Side-chain requirements of a minibinder against a Methanofollis HEAT repeat protein

A helical surface that mixes exposed hydrophobic side chains with charged and polar ones poses a problem of matching. A binder must cover the nonpolar patches without stripping water from polar groups for which it offers no partner. The site considered here, on a HEAT repeat domain-containing protein from Methanofollis, is such a surface.

The target sequence, which may be one domain of the protein, is: MREEERELVVREFLGNLDHERPEFRWGAAEALGRLGDSRAVEPLIRALEDDPDPRVRKKAAWALGQIGDMRGQRPLLAAIRDRDEDVREIAEEAYEILKGKLFGGG

The starting design, a minibinder of 84 residues, is: MEEVRRIAKNVDKMNAEELRKAGLWLVEEVKKLKKKYPDDSPQVPLAITTLFAVLNQYGKVVLDSPKPDPLALVELIRKTLAAV

Folding the sequences together gives this model.
Amino acid sequence: MREEERELVVREFLGNLDHERPEFRWGAAEALGRLGDSRAVEPLIRALEDDPDPRVRKKAAWALGQIGDMRGQRPLLAAIRDRDEDVREIAEEAYEILKGKLFGGG
Amino acid sequence: MEEVRRIAKNVDKMNAEELRKAGLWLVEEVKKLKKKYPDDSPQVPLAITTLFAVLNQYGKVVLDSPKPDPLALVELIRKTLAAV
């Protein structure tokens, strides 16, 4: 994928993270995680911390683990205490991924 | 509605061309159903859910492709946003 095309696609999904329908928001979080683009990190942190829908928070946590940017470390750690069990589980898995990268990625 | 259910059942087996065509068809079908049914009817949410499943799978196929068509993906995203 060319960088101009990647930027266009990333921008479209970043816009969808703010959509009123949670289906757009969690679909966007998943796509941004697959893209692995660090431009999504801060918006995904906001989704993880603030989205009322646990499916969106779950996908945001997963996406932060896929992107692997260390900015996600503290928000993921906080999300291990999320109200939703699935969010807690995914946040813990993603947190361990980032923590492993700090210590040699094994 | 039978075609909507057929698409939903087969999303994971569809190639990029099939997914794009199904997505575009579903965009038009959602518009038709929204004019015909009130929001609390099951027809519109089923079609919208199916359209999202197609869009998500199409995004996966395109983003994992060695020769992606990102403009077609953006087109379907924008049409989906306008329809739902």

The binder meets the target mainly through its third and fourth helices. Each trial is compared with the parent, meaning the best design up to that point. All structures and binding outcomes are computational predictions, not measurements.

The first trial, I48W in helix 3, is predicted to bind worse. The parent's Ile48 only grazes target Arg21, and with tryptophan the binder can no longer be placed reliably on the target. The indole may be too bulky here, but there are no dependable new contacts to confirm this.

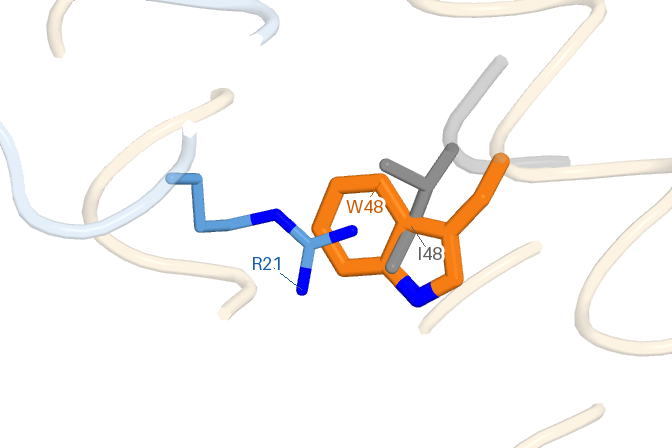
I48W beside target Arg21, with the old side chain in gray, the new one in orange and the target in blue. Here and below, any dashes link polar atoms that lie close in one sampled model; a bond that most other predictions lack is treated as absent in the text.

L63V, also in helix 3, lowers predicted affinity. Leu63 rests against target Leu35, whereas the variant has no trustworthy bound arrangement. Valine is shorter and less favorable in a helix, so lost reach or a weaker helix could be responsible.

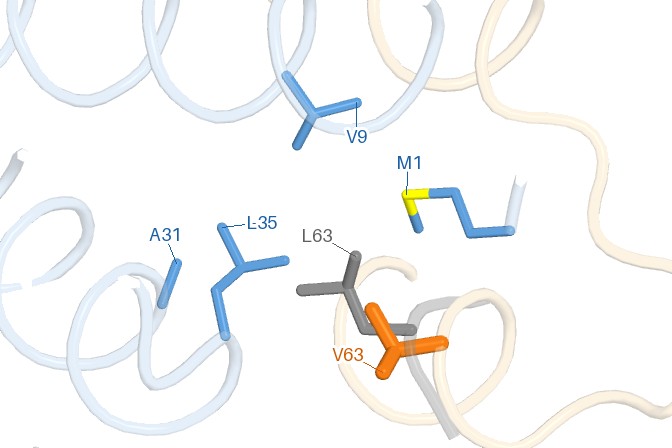
L63V laid onto the parent's pose, with target Met1, Val9, Ala31 and Leu35.

In helix 4, V74L is expected to hurt. Val74 fits against target Leu8, Val9 and Glu12. The position of the leucine is uncertain, but since the change preserves hydrophobicity, the result suggests a constraint on size or shape.

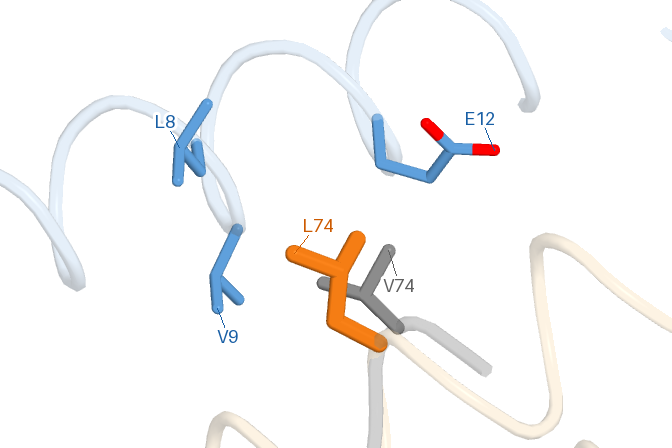
V74L with target Leu8, Val9 and Glu12.

At the binder's C-terminus, V84L is predicted to bind worse. Val84 lies against target Arg21 and Phe24. The longer side chain may fit less well, although the modelled complex is too uncertain to show why.

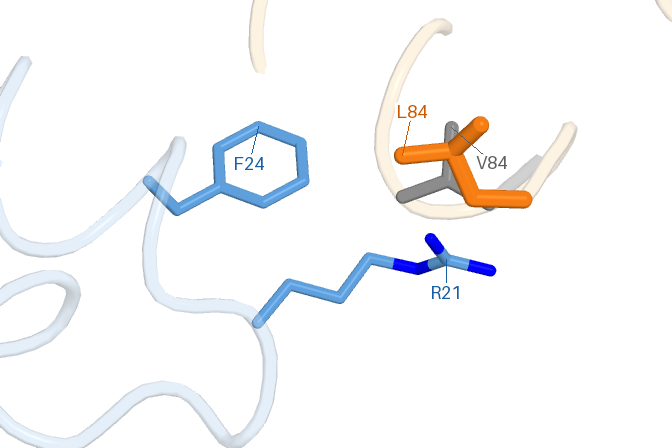
V84L with target Arg21 and Phe24.

R78P, in helix 4, is predicted to be damaging. Arg78 lies along target Glu12 and forms a salt bridge with it. The variant cannot be placed reliably, but proline cannot supply that charge and, lacking an amide hydrogen, probably also disturbs the helix.

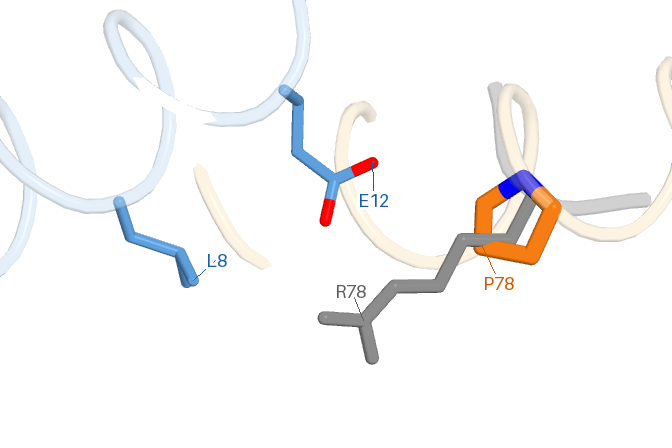
R78P laid onto the parent's pose, with target Leu8 and Glu12.

With R78E, predicted affinity falls, again without a dependable structure. Glutamate suits a helix but would bring a negative charge toward target Glu12. Both replacements give up arginine's pairing with this residue, which is the simplest shared explanation.

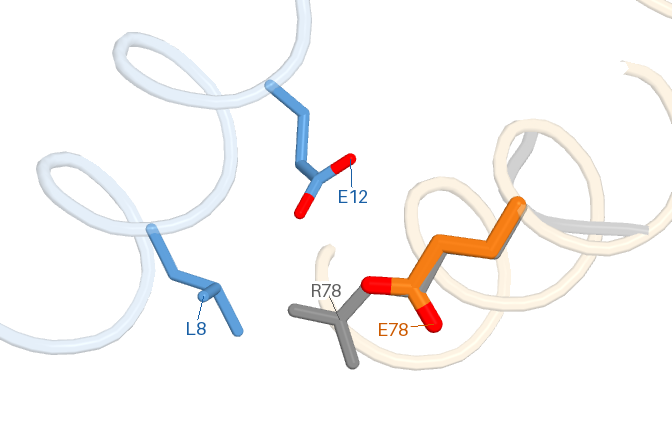
R78E laid onto the parent's pose, with target Leu8 and Glu12.

L73V, in the same helix, is expected to hurt. Leu73 touches the ring of target Phe13. The new contacts are undetermined, but a shorter, β-branched side chain may fail to reach the ring.

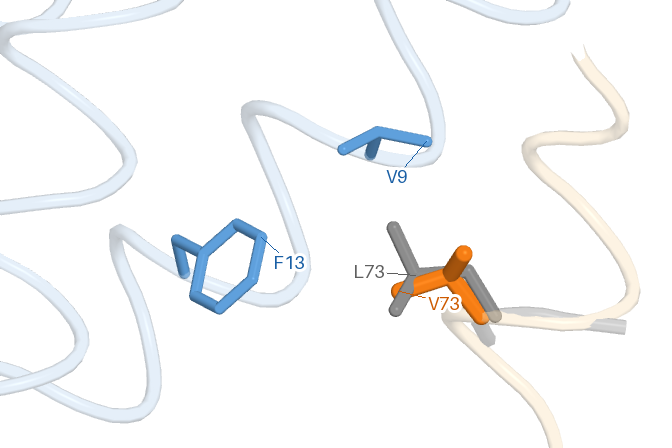
L73V laid onto the parent's pose, with target Val9 and Phe13.

N56Q, in helix 3, leaves predicted affinity about the same. Asn56 brushes target Gly27, while glutamine brushes target Trp26, Glu30 and Lys59, and binder Val74 loses contact with target Leu8. Exchanging marginal contacts appears to gain nothing, and the starting design remains the parent.

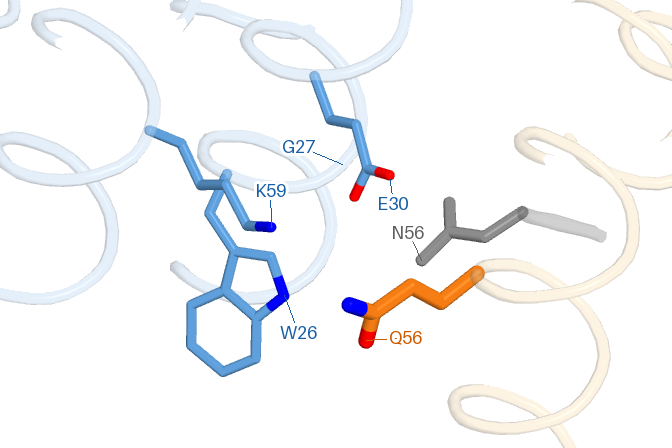
N56Q with target Trp26, Gly27, Glu30 and Lys59.

L81R, in helix 4, is predicted to bind far better. Leucine lies against target His19 and Phe24. Arginine keeps that packing while adding a salt bridge to target Glu12 and a hydrogen bond to target Asn16, and elsewhere binder Leu63 gains contact with target Arg34. Arginine's aliphatic stem can stand in for leucine, and its tip probably helps by satisfying polar groups that leucine cannot. The change is carried forward.

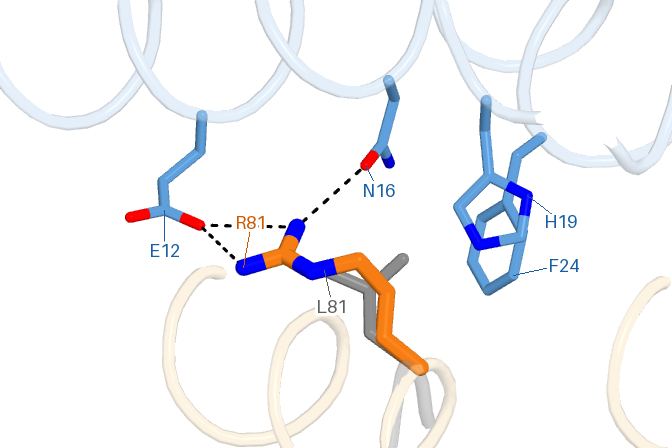
L81R with target Glu12, Asn16, His19 and Phe24.

On this new parent, F52A in helix 3 raises predicted affinity. Phe52 contacts target Arg21, Glu23 and Phe24, and alanine gives up only Arg21. Binder Ile48 now settles against target Arg21 and Phe24, and binder Leu55 also reaches Phe24. In exchange, binder Pro68, Arg81 and Val84 lose their packing against target Met1, Phe24 and Arg21, respectively. Removing the ring plausibly lets helix 3 sit closer, so that neighboring side chains share the surface. F52A joins L81R in the parent.

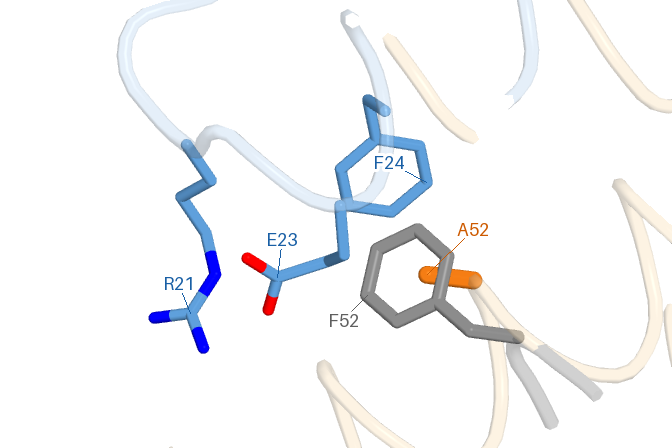
F52A with target Arg21, Glu23 and Phe24.

R81Q is predicted to be tolerated, with no clear gain or loss. In the current parent, Arg81 forms a salt bridge with target Glu12 and hydrogen bonds to its backbone and to target Asn16. Glutamine keeps only the bond to Asn16, while binder Leu71 gains contact with target Glu5 and binder Val74 loses contact with Glu12. The positive charge thus seems dispensable, and the shared hydrogen bond may matter more. The parent keeps arginine.

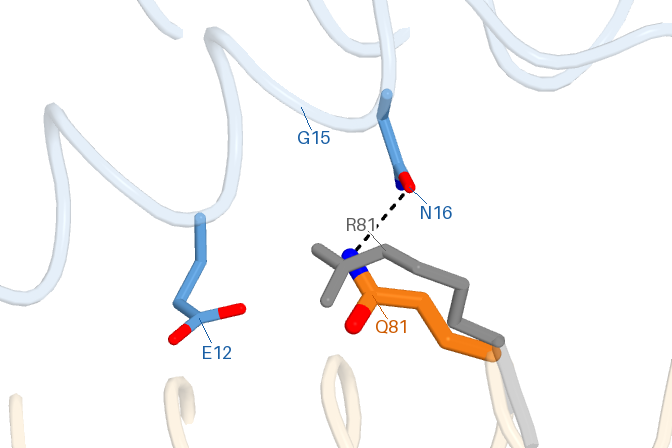
R81Q with target Glu12, Gly15 and Asn16.

G59S, in helix 3, makes little difference to predicted binding and is not retained. Gly59 has no consistent partner, and serine only skims target Phe13 and Ala31. There seems to be room for a small side chain, but little to gain from this one.

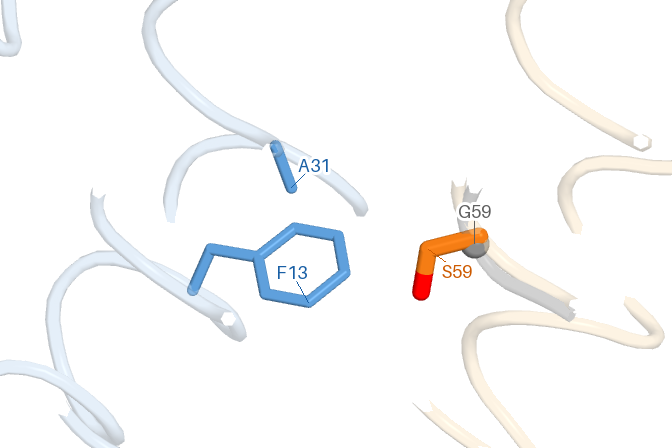
G59S with target Phe13 and Ala31.

With L63Y, predicted affinity falls sharply. Leu63 by now nestles among target Ala31, Arg34 and Leu35, of which tyrosine keeps only Leu35. Binder Asn56 also loses a hydrogen bond to the backbone of target Glu23, and binder Pro70 parts from target Met1. A new salt bridge from binder Lys60 to target Glu30 and contact between binder Leu71 and target Glu5 do not compensate. Such scattered effects suggest that the large ring shifts the whole binder.

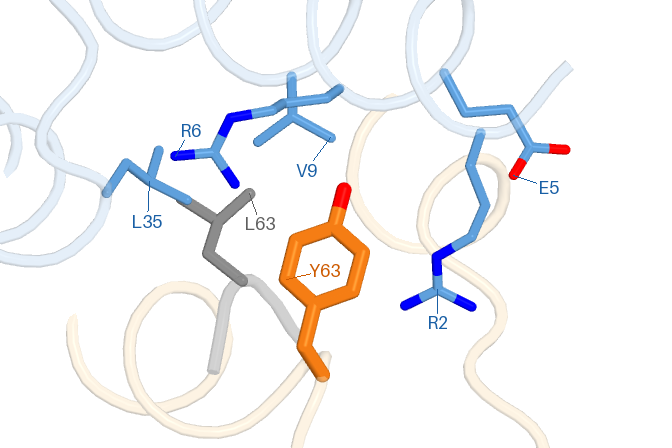
L63Y with the parent laid onto the new pose, showing target Arg2, Glu5, Arg6, Val9 and Leu35.

A52N is predicted to bind far worse. Alanine's packing against target Glu23 and Phe24 gives way to a hydrogen bond with the Glu23 backbone, while binder Asn56 loses its own bond to that backbone. Binder Lys60 and Leu63 lose contact with target Arg34 and Ala31, respectively, although binder Leu73 gains target Val9. Since alanine outperforms both phenylalanine and asparagine, the position appears to favor a side chain that is small and nonpolar.

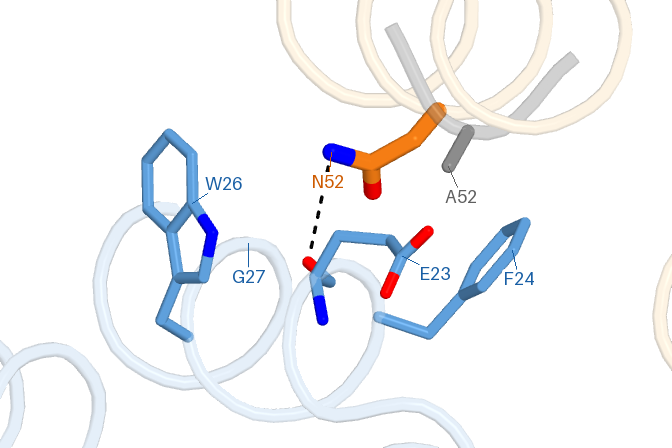
A52N with target Glu23, Phe24, Trp26 and Gly27.

V74N is expected to hurt severely. Asparagine still touches target Leu8 and Val9 but loses valine's contact with target Glu12. Burying an amide against hydrocarbon probably costs hydration without supplying hydrogen bonds in return. Together with V74L, this points to a need for both compactness and hydrophobicity.

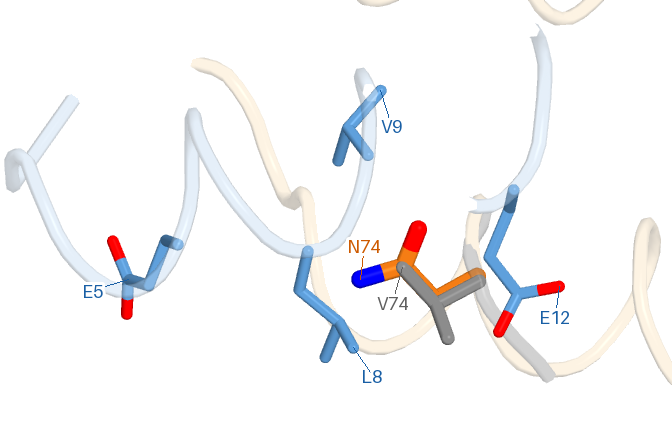
V74N with target Glu5, Leu8, Val9 and Glu12.

T49R, in helix 3, is predicted to be neutral, and threonine stays. Thr49 hydrogen bonds to target Glu23, whereas arginine makes only glancing contact with it. Bringing opposite charges near each other does not guarantee a salt bridge, and the original bond appears not to be essential.

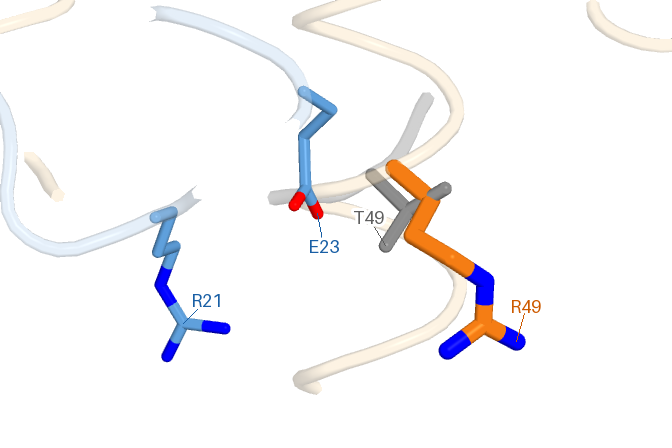
T49R with target Arg21 and Glu23.

A8K, in helix 1, leaves predicted affinity essentially unchanged and is not kept. Neither alanine nor lysine has a persistent contact with the target, as expected of a position outside the interface.

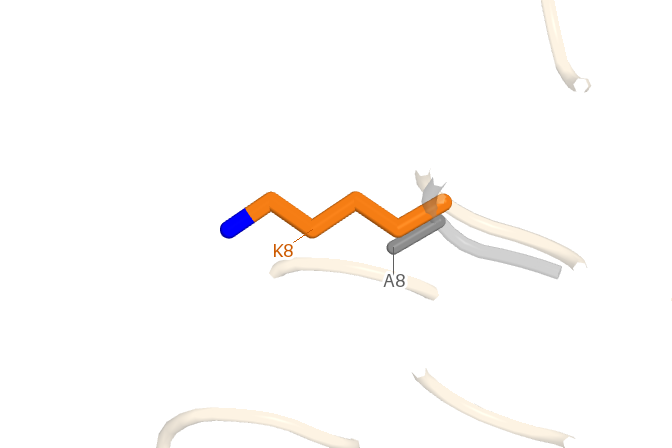
A8K, with no target residue near enough to be drawn.

K60R, in helix 3, is predicted to bind about as well as the parent. Lys60 lies against target Arg34 despite their like charges. Arginine adds packing and a salt bridge with target Glu30 but stays close to Arg34, where continued repulsion may limit the benefit. The parent is unchanged.

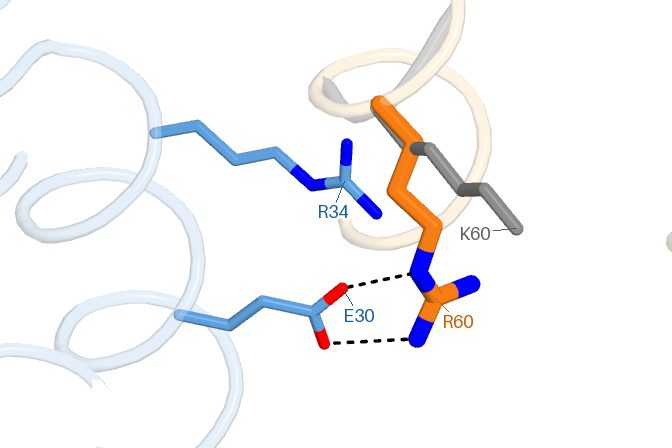
K60R with target Glu30 and Arg34.

The best design overall carries F52A and L81R. It has a confidently modelled interface and is predicted to bind far better than the start.

Its sequence is: MEEVRRIAKNVDKMNAEELRKAGLWLVEEVKKLKKKYPDDSPQVPLAITTLAAVLNQYGKVVLDSPKPDPLALVELIRKTRAAV

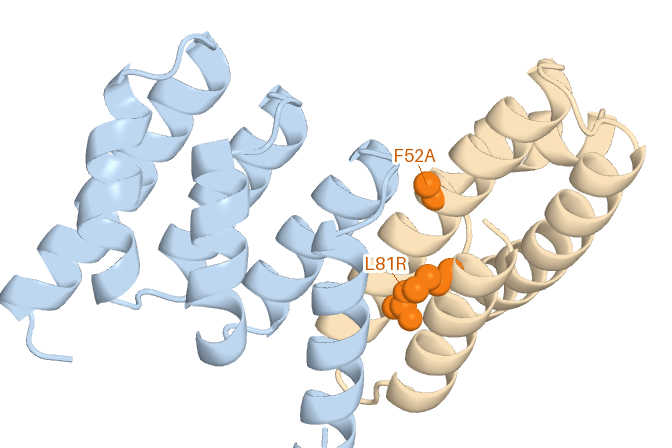
The whole final complex, with the target in pale blue, the binder in pale orange and the side chains changed by F52A and L81R as orange spheres.

Taken together, the predictions favor closely fitted nonpolar side chains along binder helices 3 and 4. Leucine is preferred at position 63, against target Ala31, Arg34 and Leu35, and at position 73, against target Phe13. Compact valine suits position 74, against target Leu8 and Val9, and also position 84. A small alanine at position 52 appears to let binder Ile48 and Leu55 join Thr80 and Val84 around target Phe24. The favored polar partners are arginine at position 78 for target Glu12 and, at position 81, a long hydrogen-bonding side chain, arginine or glutamine, that reaches target Asn16.

Binder positions 8, 49, 56, 59 and 60 accept the changes tried without predicted benefit, even where a salt bridge is added. The predictions disfavor aromatic bulk at positions 48, 52 and 63, shortening the leucines at 63 and 73, lengthening the valines at 74 and 84, asparagine at 52 or 74, and proline or a negative charge at 78.